# Designing a minibinder against a heme-binding protein from Actinomycetota

A tryptophan, with the largest of all side chains, sits between prolines in a loop near the C-terminus of this target, a heme-binding protein from Actinomycetota. The starting binder was a helical miniprotein of 65 residues.

Target sequence: MTEEQPYDVVGEYPGFELRWYPEHVVAETRVTGSFQGAGNASFRRLVGYIGGRNTQSRKVAMTAPVLQEAEPEVGHYVVSFVMPDSFELDAAPAPTDGEVRLRAVPDQTAAALKFSGRWSQARYDEHAQRLLAAVEGAGLDLDGPLRFARFDPPWTPWFLRHNEVVVPVVPPAA

Starting binder sequence: MSLYEKMRRAMRRLEPKHPDLFREFEEFFRRNGDDPESDIFISFWYFAMFLDDEDIEELYELMSE

A model of the two together, with the target as the first chain:
Amino acid sequence: MTEEQPYDVVGEYPGFELRWYPEHVVAETRVTGSFQGAGNASFRRLVGYIGGRNTQSRKVAMTAPVLQEAEPEVGHYVVSFVMPDSFELDAAPAPTDGEVRLRAVPDQTAAALKFSGRWSQARYDEHAQRLLAAVEGAGLDLDGPLRFARFDPPWTPWFLRHNEVVVPVVPPAA
Amino acid sequence: MSLYEKMRRAMRRLEPKHPDLFREFEEFFRRNGDDPESDIFISFWYFAMFLDDEDIEELYELMSE
């Protein structure tokens, strides 16, 4: 059973779940290609890092989800593995691949919408638009870019996949 | 059976159906100085990304054994 990125559910809204994600570390790489192809282009580098392509030859457990965020230029993406909850950046081995970067991500409040299906641009766009409309309808302000979260490996049949779109938001007034 | 042993078994069972794709994987890993057997997780992930839905369902069943 793959470790999942932890979060607290802090509210339920029409069209999304409001969550608090604690501070965490990602291993990330920038790639070009199609929406579906970005996973392939990035995968060798990120699995390499967790498989021991780092200064300590240290193996790191793979987690869920794998994150994908579009950059402003079409066909450019950042793909990230979330490091296990026990992973500490200060003690982390440095990547030996210059295309892999470790980054500390501060805690954040975010709106998340879960969906199933194929990993396609069209399905992502559909659910991203639903999420953004729901966040606006709830009166919440965006606080960062959308991301696509894939919880399953590619050998999971499309009708069984757990996918999410997630967008950081400014926390609502208590 | 370990996750990697299941992956090797699944790839062996599907290889006869996809000989060109397996040849492409071997060439890719050799060009990069890697051995597909030593990087079975990468090979398996990459292989699965190009399978059609029917083959993915078979792969999933093999991995669930």

The structures and the gains or losses in binding all came from computation, and none was checked by experiment. Every substitution was made in the binder, on the best design so far, here called the template.

## Variant 1

With F28->W, D34->G, W45->L and M49->V, predicted binding was reduced. Positions 45 and 49, in the binder's third helix, both received smaller hydrophobic side chains. Neither this variant nor the starting design could be placed reliably on the target, so no contacts explained the difference.

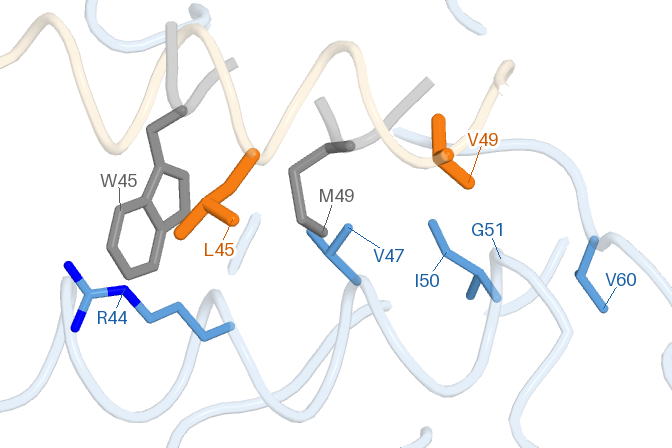
W45->L and M49->V near target R44, V47 and I50, with the old binder laid onto the new pose; old side chains are gray, new ones orange and target residues blue. These views use one predicted model apiece and draw its polar contacts as dashes; the description keeps to bonds found in a majority of the models.

## Variant 2

The combination of F28->M, D53->E, Y60->L and M63->R was expected to be a weaker binder. It removed an aromatic ring from each of helices 2 and 4 and put a charge in place of a methionine. The binding mode remained undefined.

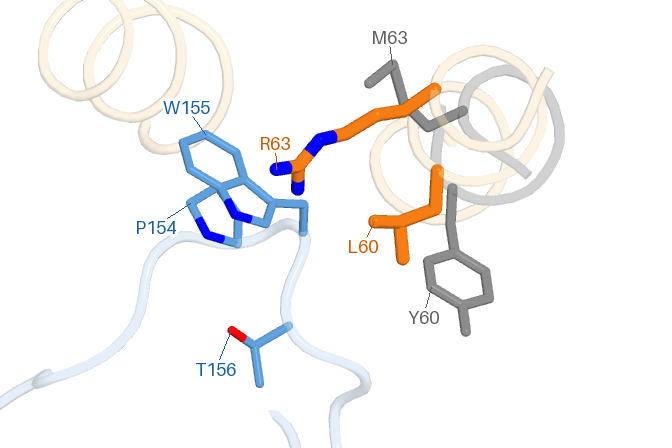
Y60->L and M63->R beside target P154, W155 and T156, with the old binder superposed on the new pose.

## Variant 3

F41->L, Y46->I and D53->S weakened the modelled interaction. Exchanging aromatic side chains in helix 3 for aliphatic ones, while removing an acid from helix 4, produced no trustworthy complex to interpret.

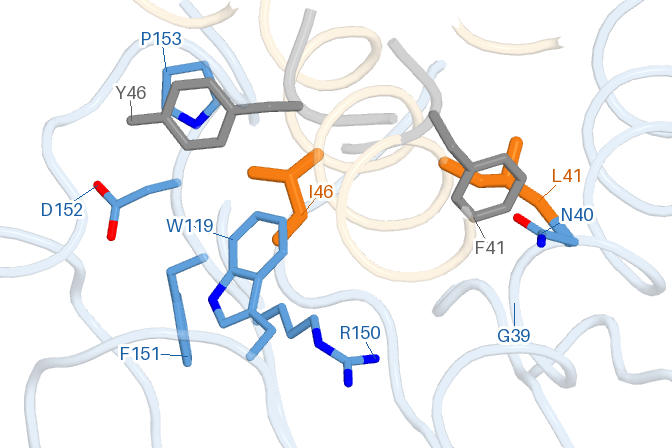
Y46->I and F41->L near target N40, W119 and R150, with the old binder superposed on the new pose.

## Variant 4

For F41->H, F44->L and M49->Q, predicted binding fell. Together they made helix 3 less bulky and more polar. The binder's position was still uncertain, so little could be learned about any one substitution.

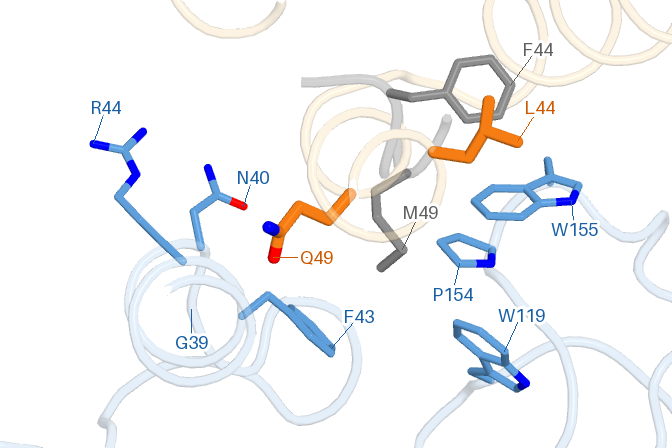
M49->Q and F44->L with target N40, F43, W119, P154 and W155.

## Variant 5

W45->E, Y46->W, F50->A and I56->V gave a weaker modelled interaction. The tryptophan of helix 3 effectively moved along by one residue, leaving an acid behind. No convincing placement emerged, and the starting design remained the template.

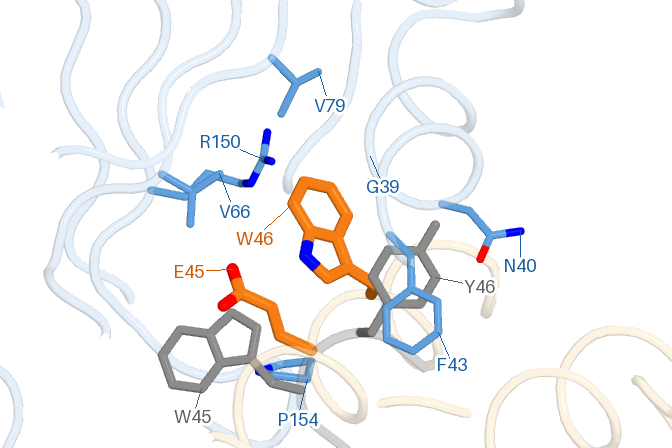
Y46->W and W45->E near target N40, F43 and R150, with the old binder superposed on the new pose.

## Variant 6

With S38->I, F44->M, Y46->E and I56->V, predicted binding was greatly improved, and this became the template. The binder now had a well-defined position. Its I38 lay against V47 and G51 of a target helix, where glycine's lack of a side chain leaves room for a hydrophobic neighbour, and its E46 formed a salt bridge with target R44.

Binder M44 and V56 both met the target's loop tryptophan, W155, with V56 also reaching P157. Bridging the helix and the loop probably fixed the orientation, although no single substitution could be credited.

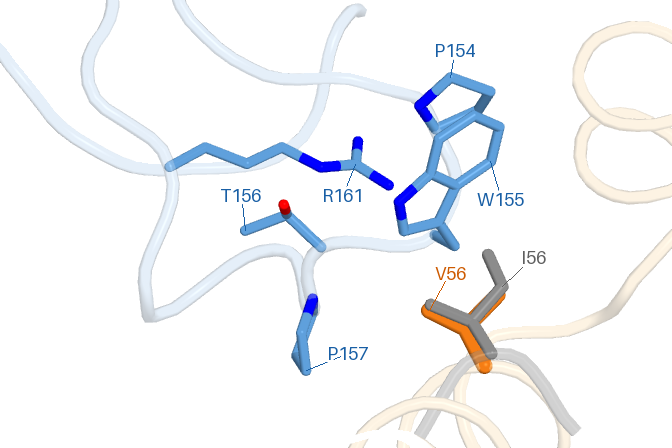
I56->V beside target P154, W155, T156 and P157.

## Variant 7

F29->L and I42->V strengthened the modelled interaction, and both were carried forward. Binder position 29, in helix 2, had no lasting contact before or after. In helix 3, I42 had rested against target R44 and V47; valine kept these partners and added F43, while binder F41 gained contact with target V47. Losing a methyl group may have let the helices settle closer, though an indirect effect of L29 was also possible.

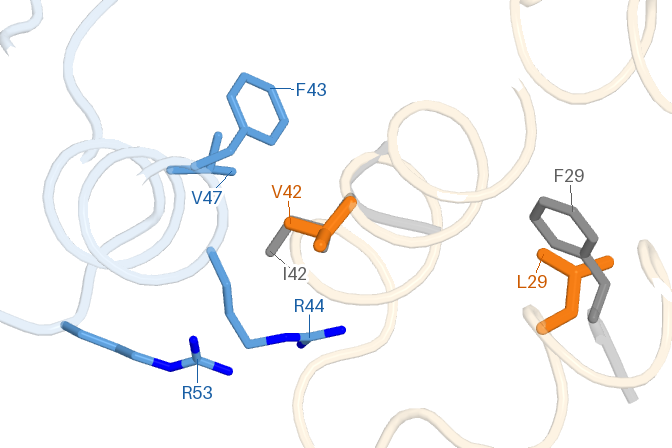
I42->V and F29->L, with target F43, R44, V47 and R53.

## Variant 8

The variant carrying M44->F and D52->S was expected to bind more weakly than the template. Phenylalanine touched target W155 as methionine had, and binder loop position 52 stayed off the target. Binder L59 gained contact with that tryptophan, but binder F41 lost it, and binder D53 left target W158. A rigid ring at 44 may have crowded the packing around W155, although the loss of the loop aspartate could also have mattered.

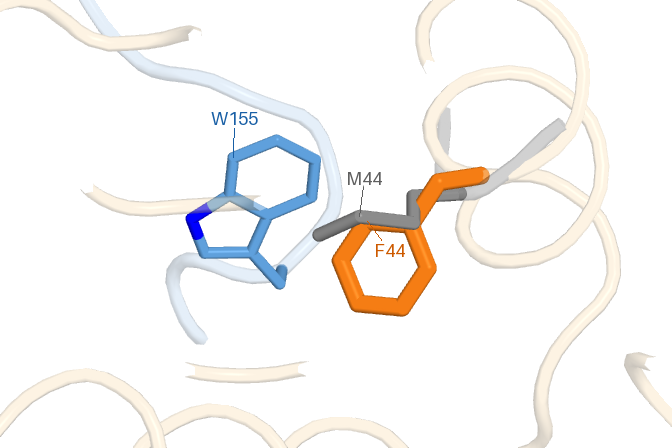
M44->F next to target W155.

## Variant 9

L3->P, F41->L and W45->V sharply reduced predicted binding, and the defined binding mode was lost. In the template, binder L3 touched target W155, while F41 and W45 both reached target F43, M62 and W155. W45 also covered target P153 and P154, whose rings suit an aromatic partner. Valine could hardly span that surface, and proline may also have disturbed the start of helix 1.

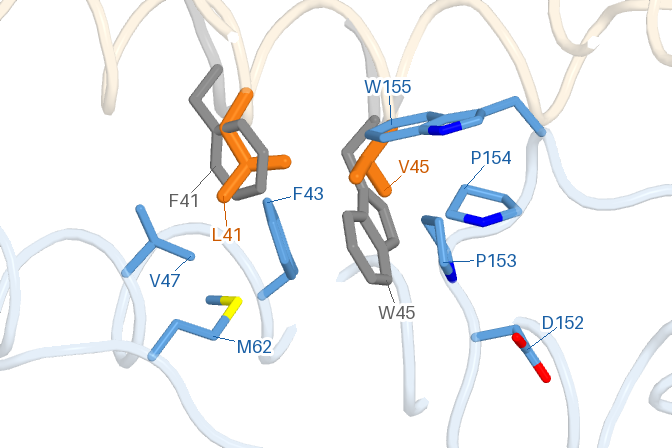
W45->V and F41->L among target F43, V47, M62, P153, P154 and W155.

## Variant 10

After M7->L, E37->I, M49->F and E57->H, the modelled interaction was much weaker, with no reliable placement. Binder M7 had touched target W155, and E57 had lain along target P157 and F159. Isoleucine could not replace the salt bridge from binder E37 to target K59. Phenylalanine may also have been too bulky where the flexible M49 had fitted against target W119 and P154.

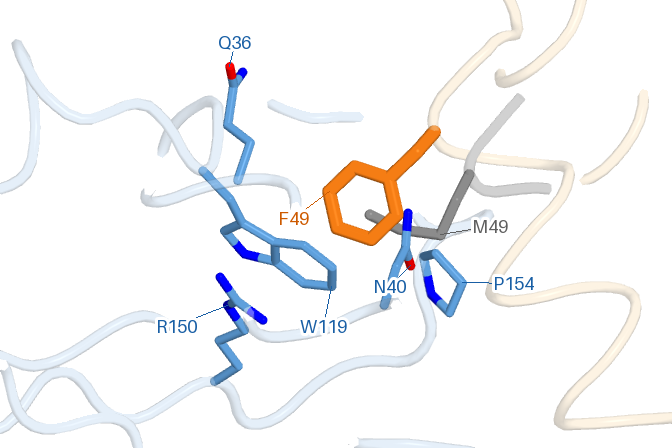
M49->F near target N40, W119 and P154.

## Variant 11

I38->E, D39->Y and M49->W made for a far weaker predicted binder that no longer docked convincingly. A charge replaced the isoleucine lying on target V47, G48 and G51, a patch with little to offer a carboxylate. Tyrosine removed the salt bridges from binder D39 to target R44 and R53, and position 49 again received a large ring next to target W119 and P154. Any of these could have contributed.

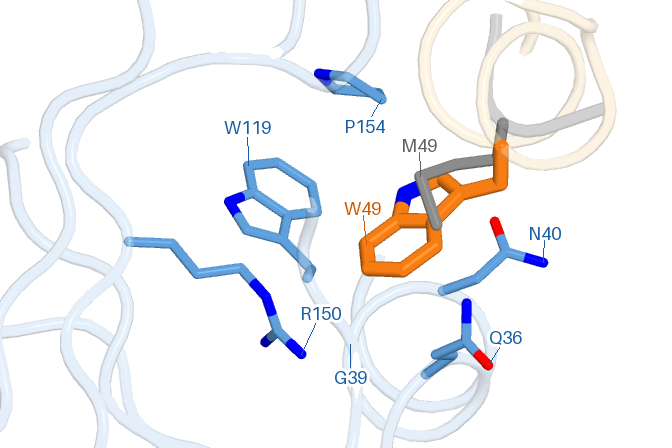
M49->W near target N40, W119, R150 and P154.

## Variant 12

With R31->E, V42->I and V56->T, predicted binding dropped steeply and the binder's position became uncertain. Binder R31 had made no lasting target contact. V42 had met target F43, R44 and V47, but isoleucine there had been compatible with docking in variant 6. Suspicion therefore fell on threonine, which put a hydroxyl where a methyl group had faced target W155, or on an indirect effect of the charge reversal in helix 2.

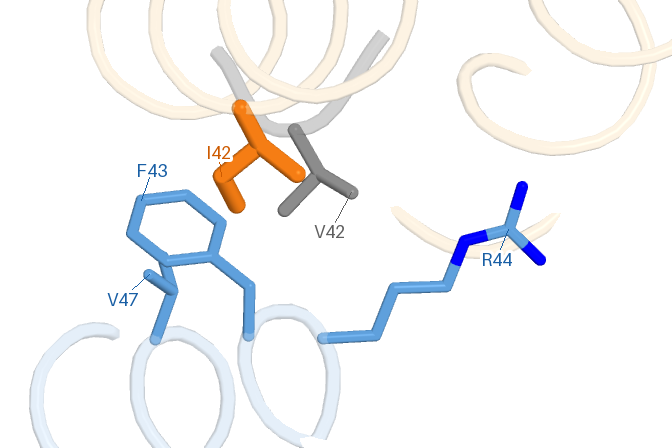
V42->I beside target F43, R44 and V47.

## Variant 13

F28->L, D39->S and F41->H improved predicted binding and gave the next template. Binder position 28 remained away from the target, and S39 gave up the salt bridges to target R44 and R53. H41 retained target F43 and V47 but no longer reached M62 or W155.

Binder L3 and W45 also left target W155, and binder D53 left W158. In exchange, L59 and Y60 of helix 4 met target W155, with Y60 also touching T156. Better packing by helix 4 may have outweighed the losses. Histidine at 41 had been part of the unsuccessful variant 4, so any benefit from it presumably depended on context.

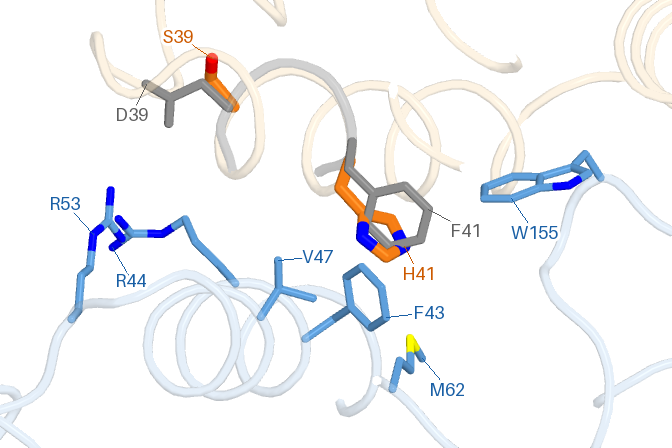
F41->H and D39->S with target F43, R44, V47, R53, M62 and W155.

## Variant 14

The design with M7->K, F50->K, E57->Q and L59->F was expected to be a much weaker binder. The lysines made no lasting contact, whereas binder M7 had touched target W155 and F50 had grazed target N40. Q57 only brushed target P157 and F159, against which glutamate had rested.

Binder F59 still met target W155, but Y60 and M63 lost it, and Y60 also left target T156. The larger ring may have displaced its neighbours in helix 4, or the lysines may have unsettled the binder's own packing.

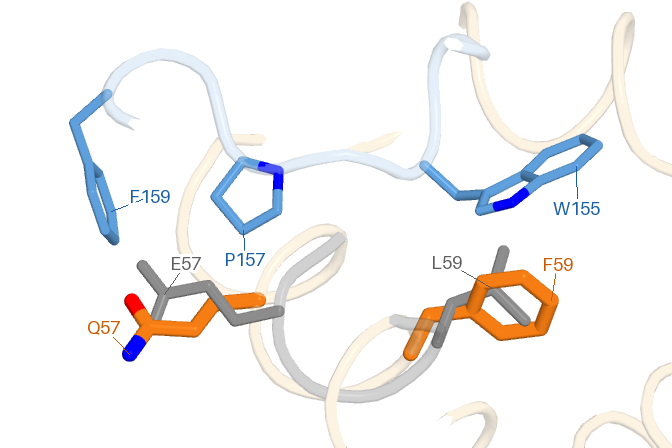
E57->Q and L59->F beside target W155, P157 and F159.

## Variant 15

I38->M, E46->Q, F50->Y and D53->E greatly weakened the modelled interaction, leaving no dependable complex. In this template, binder I38 lay against target G48, G51 and R53, and D53 formed a salt bridge with target R118, while E46 and F50 only skimmed target N40. The substitutions looked conservative, but methionine lacks isoleucine's branched shape, glutamine removes a charge, and glutamate places its charge farther out. The contacts did not show which mattered most.

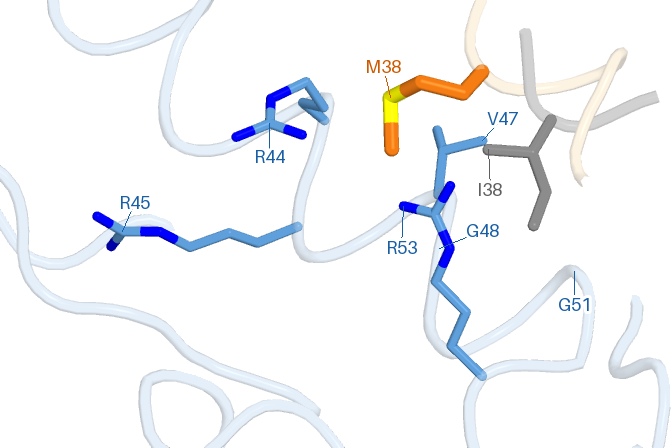
I38->M near target V47, G48, G51 and R53, with the variant laid onto the earlier design's pose.

## Variant 16

Under I38->D, D53->A, V56->T and L59->N, predicted binding was severely reduced and the docking again became unreliable. Aspartate put a charge beside target G48 and G51, and alanine removed the salt bridge to target R118. Binder V56 and L59, both against target W155, became polar. As in variants 11 and 12, polar groups were probably poor replacements for these hydrophobic contacts.

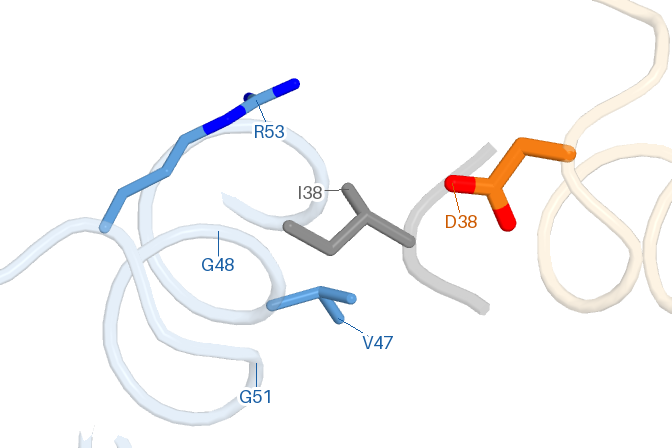
I38->D near target V47, G48, G51 and R53, with the variant laid onto the earlier design's pose.

## Variant 17

M7->I, R13->K and M44->L yielded a stronger predicted binder, which became the template. In binder helix 1, I7 lost methionine's contact with target W155, and position 13 stayed clear of the target. L44 kept its predecessor's contact with W155. No new partner explained the gain; leucine may have offered a firmer fit than methionine without the bulk of phenylalanine. It had not rescued the undocked design in variant 4, however.

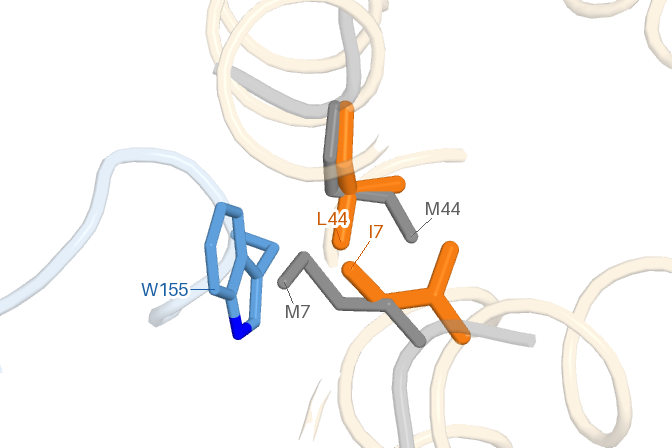
M44->L and M7->I with target W155.

## Variant 18

With E15->K and M49->Q, predicted binding was essentially unchanged, and the template was retained. Binder position 15 had no lasting contact either way. Q49 kept target P154, lost W119 and formed a hydrogen bond to N40. In this docked setting, a slender polar side chain apparently traded some packing for a hydrogen bond at little net cost.

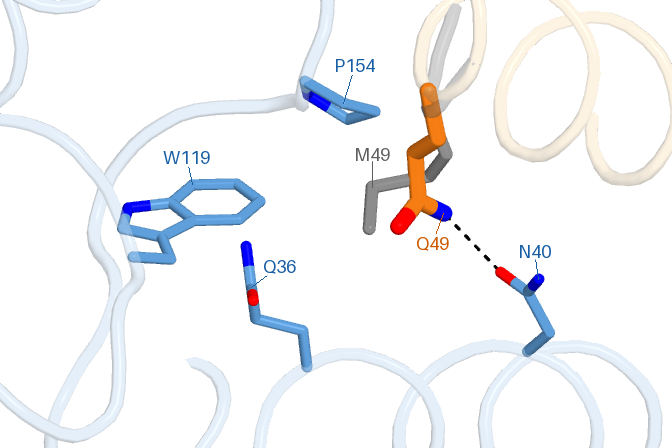
M49->Q among target Q36, N40, W119 and P154.

## What this target wants from a binder

The best design was variant 17, which also carried the changes from variants 6, 7 and 13. It had a confidently modelled interface and was expected to bind far more strongly than the starting design.

Final binder sequence: MSLYEKIRRAMRKLEPKHPDLFREFEELLRRNGDDPEISIHVSLWEFAMFLDDEDVEELYELMSE

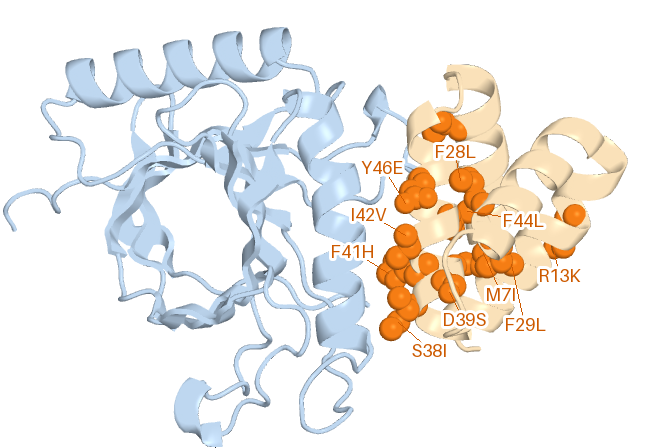
The final complex, with the target pale blue, the binder pale orange and side chains that differ from the start as orange spheres.

The predictions favored a hydrophobic cradle for target W155, built from binder L44 and A48 in helix 3 and V56, L59, Y60 and M63 in helix 4. Aliphatic side chains suited positions 44, 56 and 59. Y60 extended over target T156, P157 and L160, and binder E57 lay along target P157 and F159.

Against the target helix, the preferred residues were a branched hydrophobic I38 over the glycines, a small V42 and a histidine at 41. The large ring of binder W45 bridged target F43 and the loop prolines P153 and P154. Position 49 accepted a flexible methionine or glutamine.

Polar contacts completed the interface: binder E37, E46 and D53 paired with target K59, R44 and R118, respectively, and binder N32 hydrogen-bonded to target R44. The salt bridges from binder position 39 were dispensable.

The predictions disfavored variants with an acid at binder position 38, polar residues at 56 or 59, a smaller residue at 45, or aromatic rings at 44, 49 or 59. Because substitutions always came in groups, each of these preferences remains an inference.